# Nanobody design review: a putative ABC transport system ATP-binding protein

The target is a putative ABC transport system ATP-binding protein from Actinomycetes, possibly a single domain of it.

Target sequence: MEFACELLGVRKTYGDRPVLTDFDLRIRKGEFVVLTGASGTGKSTVLNLIGLLDAPDSGQVRILGEQAPRPRTRAANLQRRYRLGYLFQNFALIDNESVAHNLRVALTYAERGTPKRERIAQALARVGMPGAGDRRVFSLSGGEQQRVAVARLLLKPCDIVLADEPTGSLDAENREVILDLLGKLNESGKTIIVATHDDAVAERCSRVEVLCTRRPTGRNQKQ

Starting nanobody binder, numbered sequentially along the chain: QVQLVESGGGPVEAGGSLRLSCAASGRTEDIRRMAWFRQAPGKEREFLSVLYRKNGATSIADSVKGRFTMSRDPAKITVYLQMNGLKPEDTAVYYCAAATRRSDGPFWEPGGYDDWGQGTQVTVSS

A model of the two together, with the target as the first chain:
């Protein structure tokens, strides 16, 4: 009830490369947590486990107080549809479709009511892109694509927001817009989990978790 | 730009406690985060703890988690490192560091900091 997610004694290996070994993490509902560490320390792996995009080799993952379902199940699909929101590095936008089309997909499982066109327009205005609905995604800058990805989060039902380097490659102005939007999502009661090394994000979070590359065995020989 | 002065070091028996202080002066409004590092003889500087000035968010290195705690004086530009259960392996020079601009390095590496104190010696006898 009080935790948004828990990783308890989690092991995860890809081939013969261990990424997580006896890993523990507990995040309370409404926290804004930064996961940080050098490249290859498992930041994206932790996000994928919480996001139900992958399963641990051993240990437990709990989402909103319940044991996480396996990724390729109907139960996992329902959790992703209604409880989990994603802001990943590649934006996950359809390049040859309009902004409005990409946002309409986010409303597929949202509550009915206000016309979809109006909700999309409002979300775009909130991210500083009023009137951009007819533009094709491939014509947008990276900063504009990131704002569209955040607008998608504003429209999608979710309790937990998972963000992988959400300010990467952004100029200072766009970075501040994205950080303000994440802060507002957190203030509304959502749990925000960000994988990043960006100090600007750390200045907005409630705590920082370092994923250490110096844990024993297997990793130090690559130095 | 920012001057940092550590204090509170000295000799201590194994199992004992010390509280280090770091007072900042100068353009302290420019500080984004402050950290504690230590350097044992012949070793590289080791990250211990960081505190972000704006919101007070902290992190502490696994090697000292449960024994060391970083805090600040909310009314002053002073950070502390409370060290409990000290071991001979904790013998080192302890440094305070501050980042005052966007740095090229992450907070757990020395390159992430622009200003450093002179260090204070902690010696733990067995």
């Amino acid at each position: 009830m009080e935790f948004a997610c828990e990783l308890l004694g989690v092991r995860k290996t890809y081939g013969d490369r261990p990424v997580l070994t006896d890993f523990d993490l507990r995040i309370r509902k409404g926290e804004f947590v930064v996961l940080t560490g050098a490249s290859g320390t498992g930041k994206s792996t932790v996000l994928n486990l919480i996001g139900l995009l992958d399963a641990p080799d051993s240990g437990q993952v709990r989402i909103l107080g319940e044991q996480a379902p396996r990724p390729r199940t109907r139960a996992a699909n329902l959790q992703r549809r209604y409880r989990l929101g994603y802001l990943f590095q590649n934006f996950a936008l359809i390049d040859n479709e309009s902004v409005a089309h990409n946002l309409r997909v986010a409303l597929t499982y949202a509550e009915r009511g206000t016309p979809k066109r109006e909700r999309i327009a409002q979300a775009l205005a909130r991210v500083g892109m009023p009137g951009a609905g007819d533009r094709r995604v491939f014509s947008l800058s990276g900063g504009e694509q990131q704002r569209v990805a955040v607008a998608r989060l504003l429209l999608k039902p979710c309790d937990i927001v998972l963000a992988d380097e959400p300010t990467g490659s952004l100029d200072a102005e766009n970075r501040e817009v994205i950080l303000d939007l994440l802060g507002k999502l957190n203030e509304s009661g959502k749990t925000i989990i960000v994988a990043t090394h960006d100090d600007a994000v750390a200045e907005r979070c409630s705590r920082v978790e370092v994923l250490c590359t110096r844990r024993p065995t297997g990793r130090n020989q690559k130095q | 730009q920012v001057q940092l002065v550590e204090s509170g070091g000295g000799p201590v028996e194994a199992g004992g406690s010390l509280r280090l202080s770091c007072a900042a002066s100068g353009r302290t409004e420019d500080i984004r985060r402050m950290a504690w590092f230590r350097q044992a003889p012949g070793k590289e500087r080791e990250f211990l703890s960081v505190l972000y000035r704006k919101n007070g968010a902290t992190s502490i290195a696994d090697s000292v988690k449960g024994r060391f705690t970083m805090s600040r004086d909310p009314a002053k530009i002073t950070v502390y490192l409370q060290m409990n259960g000290l071991k001979p392996e904790d013998t080192a020079v302890y440094y305070c560091a501050a980042a005052t601009r966007r740095s090229d390095g992450p907070f757990w590496e020395p390159g992430g900091y622009d200003d450093w104190g002179q260090g204070t010696q902690v010696t733990v006898s067995s």

All structures and binding effects here are computational predictions rather than laboratory measurements.

Trial 1. Model output for binder edits Arg32→Asn + Arg33→Asn + Thr58→Tyr + Trp108→Asp: impaired binding relative to the starting design, which remains the incumbent. The edits remove two positive charges from CDR1, enlarge a CDR2 side chain and replace a CDR3 aromatic with an acid. Neither design has a reliable placement on the target, so contacts cannot explain the decline.

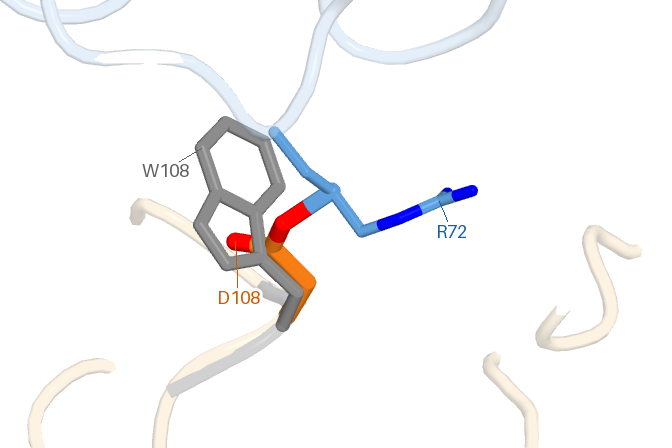
Trp108→Asp near target Arg72, with the old binder laid onto the new pose; in close-ups the old side chain is gray, the new one orange and target residues blue. These views use one predicted model apiece and draw its polar contacts as dashes; only those that persist from model to model count as bonds in the text.

Trial 2. What is modeled here is Arg33→Asn + Tyr52→Phe, and it appears to weaken binding. The binder gives up a CDR1 charge and a CDR2 hydroxyl, both potential partners for polar groups. Its position is still uncertain, and neither loss can be singled out.

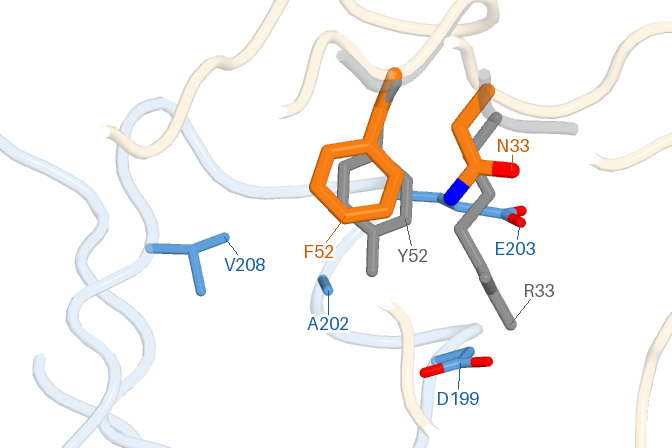
Tyr52→Phe + Arg33→Asn, with target Asp199, Ala202, Glu203 and Val208.

Trial 3. The binder receives Tyr52→Trp + Arg102→Gly. The predicted outcome for binding is a decline. CDR2 gains a larger ring, while CDR3 trades a charge for flexibility. With no dependable pose to show why, the starting design stays in place.

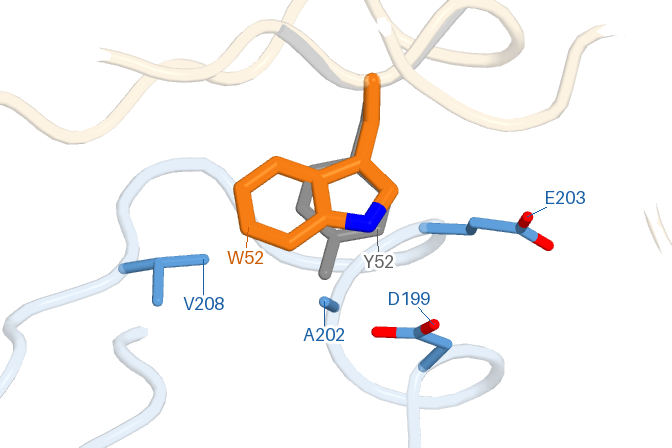
Tyr52→Trp, with target Asp199, Ala202, Glu203 and Val208.

Trial 4. Here is the call for Ser59→Gly + Ala99→Arg: predicted binding is sharply up, and this becomes the incumbent. The previously unplaced binder now settles against a target helix bearing Asp199 and Glu203 and a strand bearing Val208 and Val210. In CDR3, Arg99 forms a salt bridge with target Asp199, which alanine cannot do. In CDR2, Gly59 just grazes the two valines, while its neighbor Thr58 makes a backbone-to-backbone hydrogen bond with Val208. Charge pairing and extra room beside the strand may both help, but the edits arrive together.

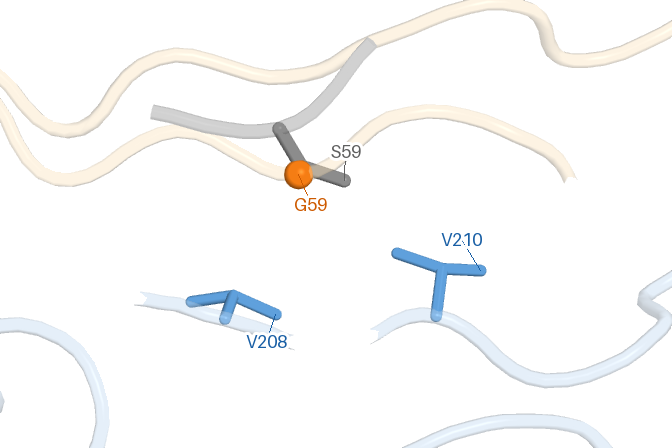
Ser59→Gly, with target Val208 and Val210.

Trial 5. Thr58→Asp + Gly59→Asn + Arg99→Gln + Phe107→Ile yields a binder predicted to grip the target far less firmly than the incumbent. No reliable pose survives. Glutamine cannot reproduce the salt bridge to target Asp199, and isoleucine replaces a CDR3 ring that rested on target Thr36, Val208 and Val210. Both CDR2 positions beside the strand change too, leaving several plausible causes.

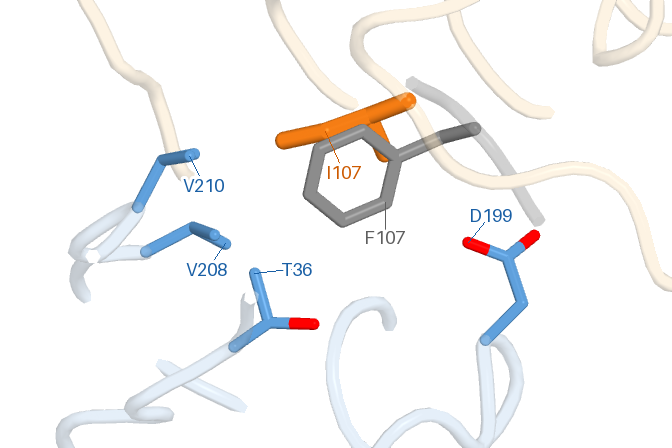
Phe107→Ile, with target Thr36, Asp199, Val208 and Val210.

Trial 6. Model output for Tyr52→Asp + Asn55→Leu: greatly impaired binding, with no settled pose. In the incumbent's CDR2, Tyr52 hydrogen-bonds to target Asp199 and lies against it, Ala202, Glu203 and Val208. Binder Asn55 hydrogen-bonds to the target backbone at Ala202, Glu203 and Cys205, around the end of the helix. Leucine has no side-chain donor for that job, and aspartate would bring negative charge to an already acidic surface.

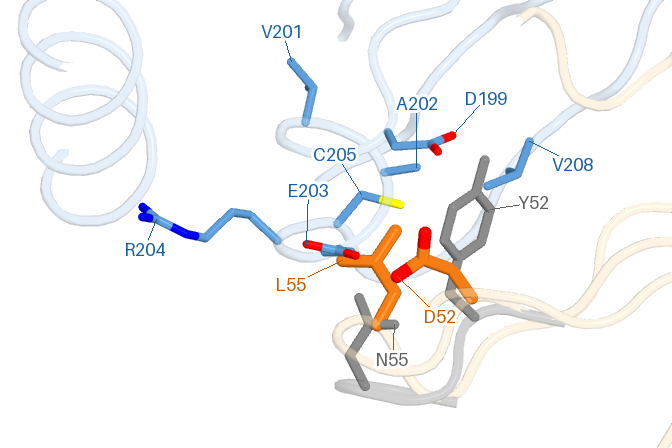
Asn55→Leu + Tyr52→Asp laid onto the earlier design's pose, with target Asp199, Val201 through Cys205, and Val208.

Trial 7. The case modeled is Gly59→Leu + Phe107→Met, and it appears to impair binding severely. Both original residues face target Val208 and Val210, and afterward the binder cannot be placed with confidence. Leucine may crowd the strand where glycine only brushed it, and flexible methionine may be a poor substitute for the ring. Hydrophobic side chains alone evidently do not ensure a fit.

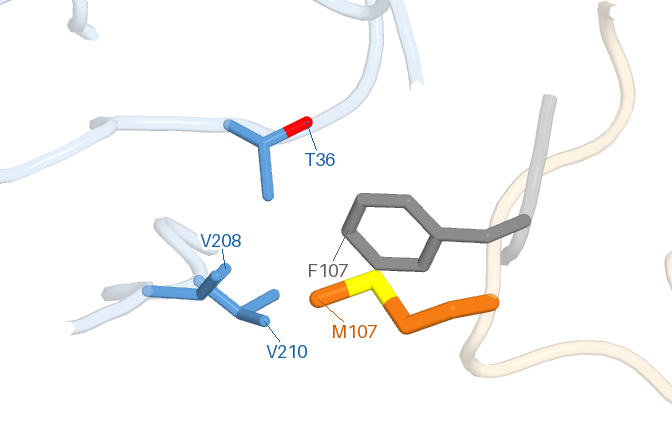
Phe107→Met, with target Thr36, Val208 and Val210.

Trial 8. The binder is changed by Tyr52→Glu + Phe107→Lys. The computed outcome is a steep decline in binding, and the pose becomes uncertain. Glutamate would face target Asp199 and Glu203, while lysine would put a charge where the ring covered target Thr36, Val208 and Val210. Repulsion and the cost of burying a charge are both reasonable suspects.

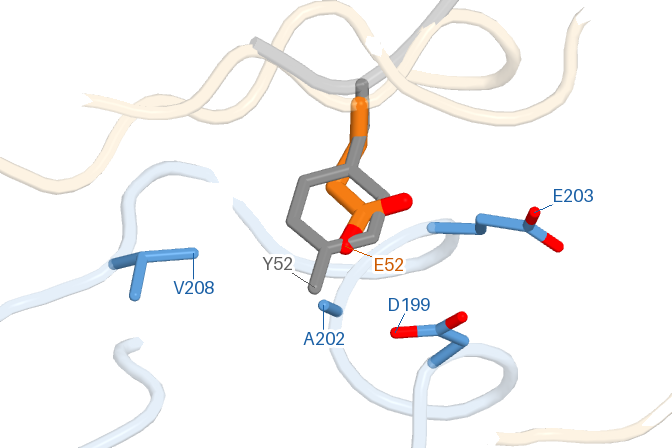
Tyr52→Glu, with target Asp199, Ala202, Glu203 and Val208.

Trial 9. The call for Tyr52→Phe + Ala57→Leu + Thr58→Val + Arg99→Val: predicted binding is down. Binder Phe52 still touches target Ala202 and Glu203 but loses the hydrogen bond to Asp199. Leu57, in CDR2, lies against target Cys205 through Val208, where alanine made only glancing contact. Neither new valine holds a steady contact, so the strand hydrogen bond and the Arg99 salt bridge disappear, as does binder Asn55's bond to target Cys205. The added packing seems insufficient to repay these polar losses.

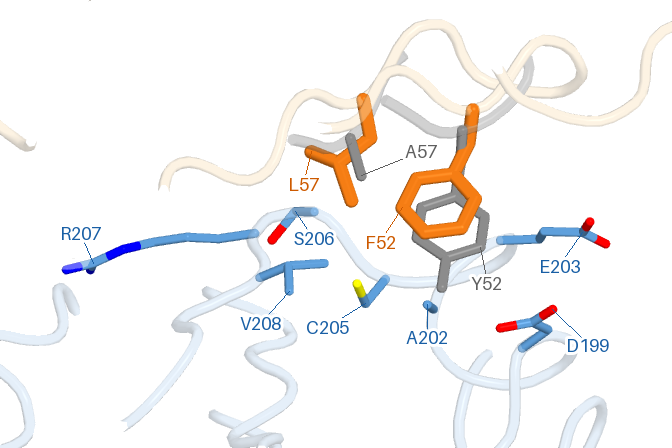
Tyr52→Phe + Ala57→Leu, with target Asp199, Ala202, Glu203 and Cys205 through Val208.

Trial 10. Tyr52→Ile + Phe107→Leu yields a binder expected to grip about as firmly as the incumbent, which is retained. The pose shifts, with Ile52 keeping only target Ala202 and Glu203, and Leu107 only Thr36. Binder Tyr52's hydrogen bond and Arg99's salt bridge to target Asp199 are gone, and binder Asp104 approaches the like-charged target Asp198. These contacts do not explain the tie, which cautions against treating any one of them as indispensable.

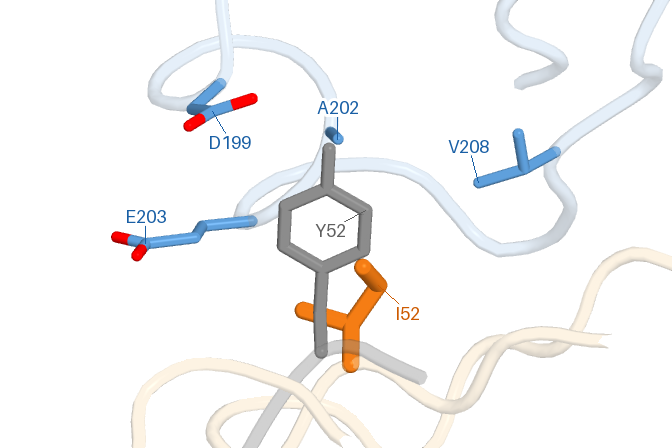
Tyr52→Ile, with target Asp199, Ala202, Glu203 and Val208.

Trial 11. Model output for Gly59→Ser + Asp104→Ser: impaired binding. Ser59 now presses on target Val208 and hydrogen-bonds to its backbone. Ser104, in CDR3, bonds to target Asp199, where aspartate had no steady contact. However, the pose moves: binder Arg33 loses its packing on target Asp199, framework Phe47 leaves Val210, and Trp108 trades Ala38 for Val210. The new hydrogen bonds may come at the expense of the wider fit.

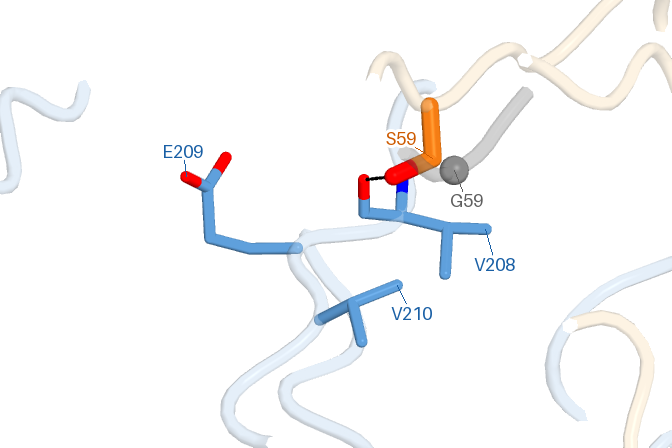
Gly59→Ser, with target Val208, Glu209 and Val210.

Trial 12. What is modeled next is Arg32→Leu + Thr58→Val, and it appears to enhance binding, so both edits carry forward. In CDR1, Leu32 keeps arginine's packing on target Asp199 and Glu203 but forfeits the salt bridge to Glu203. Binder Tyr52 also loses touch with that glutamate. Val58 preserves the backbone bond to target Val208, which needs no side-chain hydroxyl. Valine's preference for strand geometry might help, but the contacts give no clear reason for the gain.

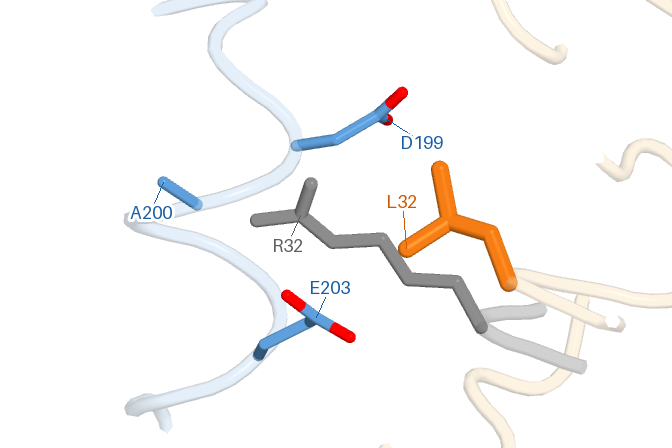
Arg32→Leu, with target Asp199, Ala200 and Glu203.

Trial 13. One change is made to the binder: Phe107→Gln. The predicted outcome is an improvement in binding, giving a new incumbent. Phenylalanine rested on target Thr36, Val208 and Val210. Glutamine instead hydrogen-bonds to Thr36, Asp199 and the backbone of His197, and leans against His197. This edit earns the credit alone, probably because a neutral amide can both donate and accept hydrogen bonds with polar groups that the ring left unused.

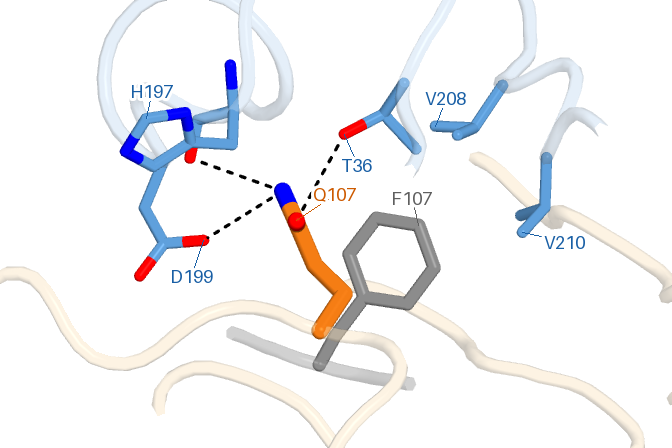
Phe107→Gln, with target Thr36, His197, Asp199, Val208 and Val210.

Trial 14. Here is the call for Arg33→His + Tyr52→Arg + Asn55→Arg + Val58→Glu: computed binding is far down, with no trustworthy pose. The edits disturb binder Arg33's salt bridge and Tyr52's hydrogen bond to target Asp199, Asn55's bonds at the helix end, and the residue paired with target Val208. Arginines might seem suited to an acidic helix, but their length may not fit where tyrosine and asparagine sat. No single edit can be blamed.

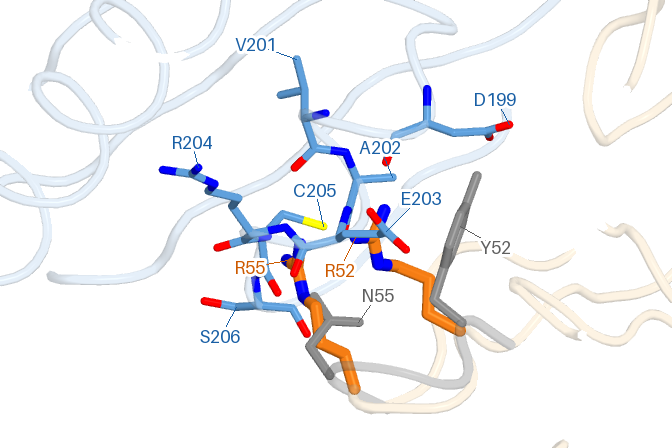
Tyr52→Arg + Asn55→Arg laid onto the earlier design's pose, with target Asp199 and Val201 through Ser206.

Trial 15. Leu32→Arg + Arg102→Leu + Asp104→Lys + Trp108→Tyr yields a binder predicted to grip more firmly, and it takes over as incumbent. Restored Arg32 makes a salt bridge to target Glu203, while position 102 gives up its own. Neither Leu102 nor Lys104 has a steady contact, though replacing an acid with lysine may suit the acidic surface. Tyr108 covers less than tryptophan did, dropping target Thr36, His197 and Thr213, but keeps Gly37 and Ala38 and adds a hydrogen bond to the Gly37 backbone. Binder Arg33 gains packing on Asp199, and Gln107 gains packing on Thr36 while losing its bond to His197. The credit belongs to the set.

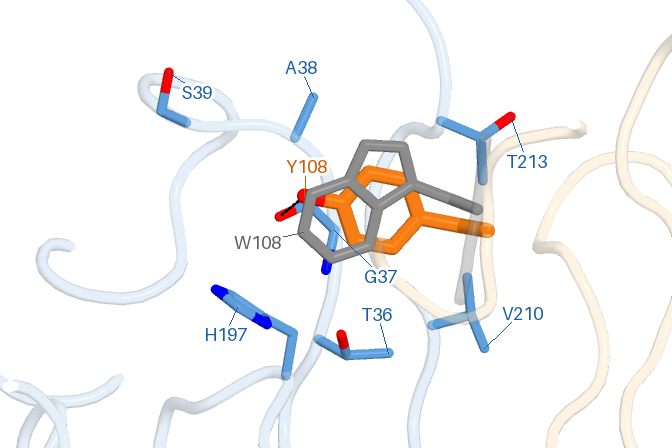
Trp108→Tyr, with target Thr36 through Ser39, His197, Val210 and Thr213.

Trial 16. Model output for Arg33→Gln + Tyr108→Phe: strongly impaired binding. Gln33 only skims target Asp199 and Glu203, without arginine's salt bridge. Phe108 still touches target Gly37 but loses the hydrogen bond and the Ala38 contact. Binder Arg32 and Tyr52 also come away from Asp199, although Gln107 gains a bond to it. The charge and the hydroxyl may each help seat the binder, but their effects are not separated.

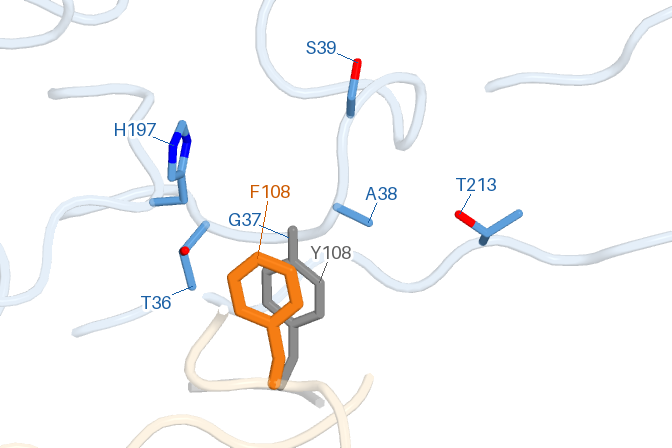
Tyr108→Phe, with target Thr36 through Ser39, His197 and Thr213.

Trial 17. The edit modeled is Ala57→His, and it appears to impair binding greatly, so the incumbent stands. Alanine lightly brushed target Ala202, Cys205, Ser206 and Arg207. Histidine hydrogen-bonds to the Cys205 backbone and rests on Ser206, but binder Arg32 loses its packing on Asp199 and Glu203, and Tyr52 its packing on Glu203. The bulkier side chain probably levers the binder away from the helix, costing more than it gains locally.

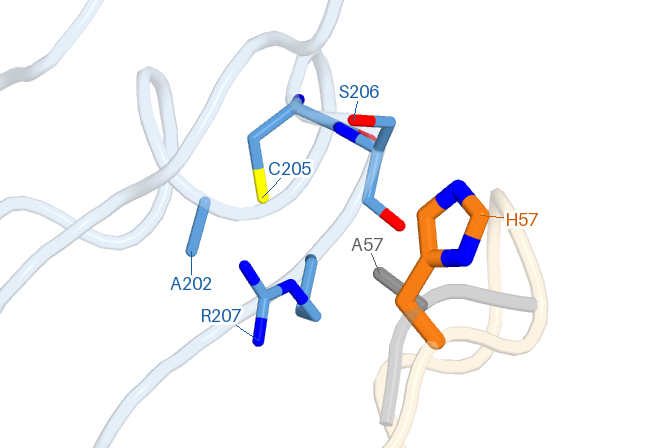
Ala57→His, with target Ala202, Cys205, Ser206 and Arg207.

The best design overall comes from trial 15. It has a confidently modeled interface and is predicted to bind far better than the start, from which it differs by Thr58→Val + Ser59→Gly + Ala99→Arg + Arg102→Leu + Asp104→Lys + Phe107→Gln + Trp108→Tyr.

Final binder sequence: QVQLVESGGGPVEAGGSLRLSCAASGRTEDIRRMAWFRQAPGKEREFLSVLYRKNGAVGIADSVKGRFTMSRDPAKITVYLQMNGLKPEDTAVYYCAARTRLSKGPQYEPGGYDDWGQGTQVTVSS

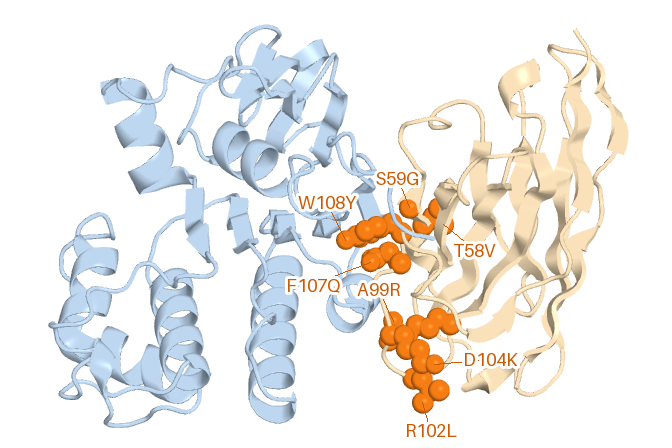
The whole final complex, with the target pale blue, the binder pale orange and side chains that differ from the start as orange spheres.

The predictions favor a binder that meets the target's acidic helix with well-placed positive charge: Arg33 and Arg99 at Asp199, and Arg32 at Glu203, although leucine at 32 also features in an improved design. In CDR2, they favor Tyr52 bonding to target Asp199, a compact donor such as Asn55 at the helix end, and a backbone bond from position 58 to target Val208, with small residues at 57 and 59. In CDR3, they favor a neutral amide at 107 by target Thr36 and His197, and a hydroxyl-bearing ring at 108 by Gly37 and Ala38. The framework adds Phe47 against target Val210 and Thr213, and Lys65 paired with Glu209.

The predictions disfavor designs with a charged residue at binder position 52, bulk at 57 or 59, or replacements for Arg33, Asn55 or Arg99. Most of this evidence comes from combined edits; only the benefit of Gln107 and the cost of His57 are isolated. Above all, the predictions discourage buying a new local contact at the price of the binder's seat on Asp199 and Glu203.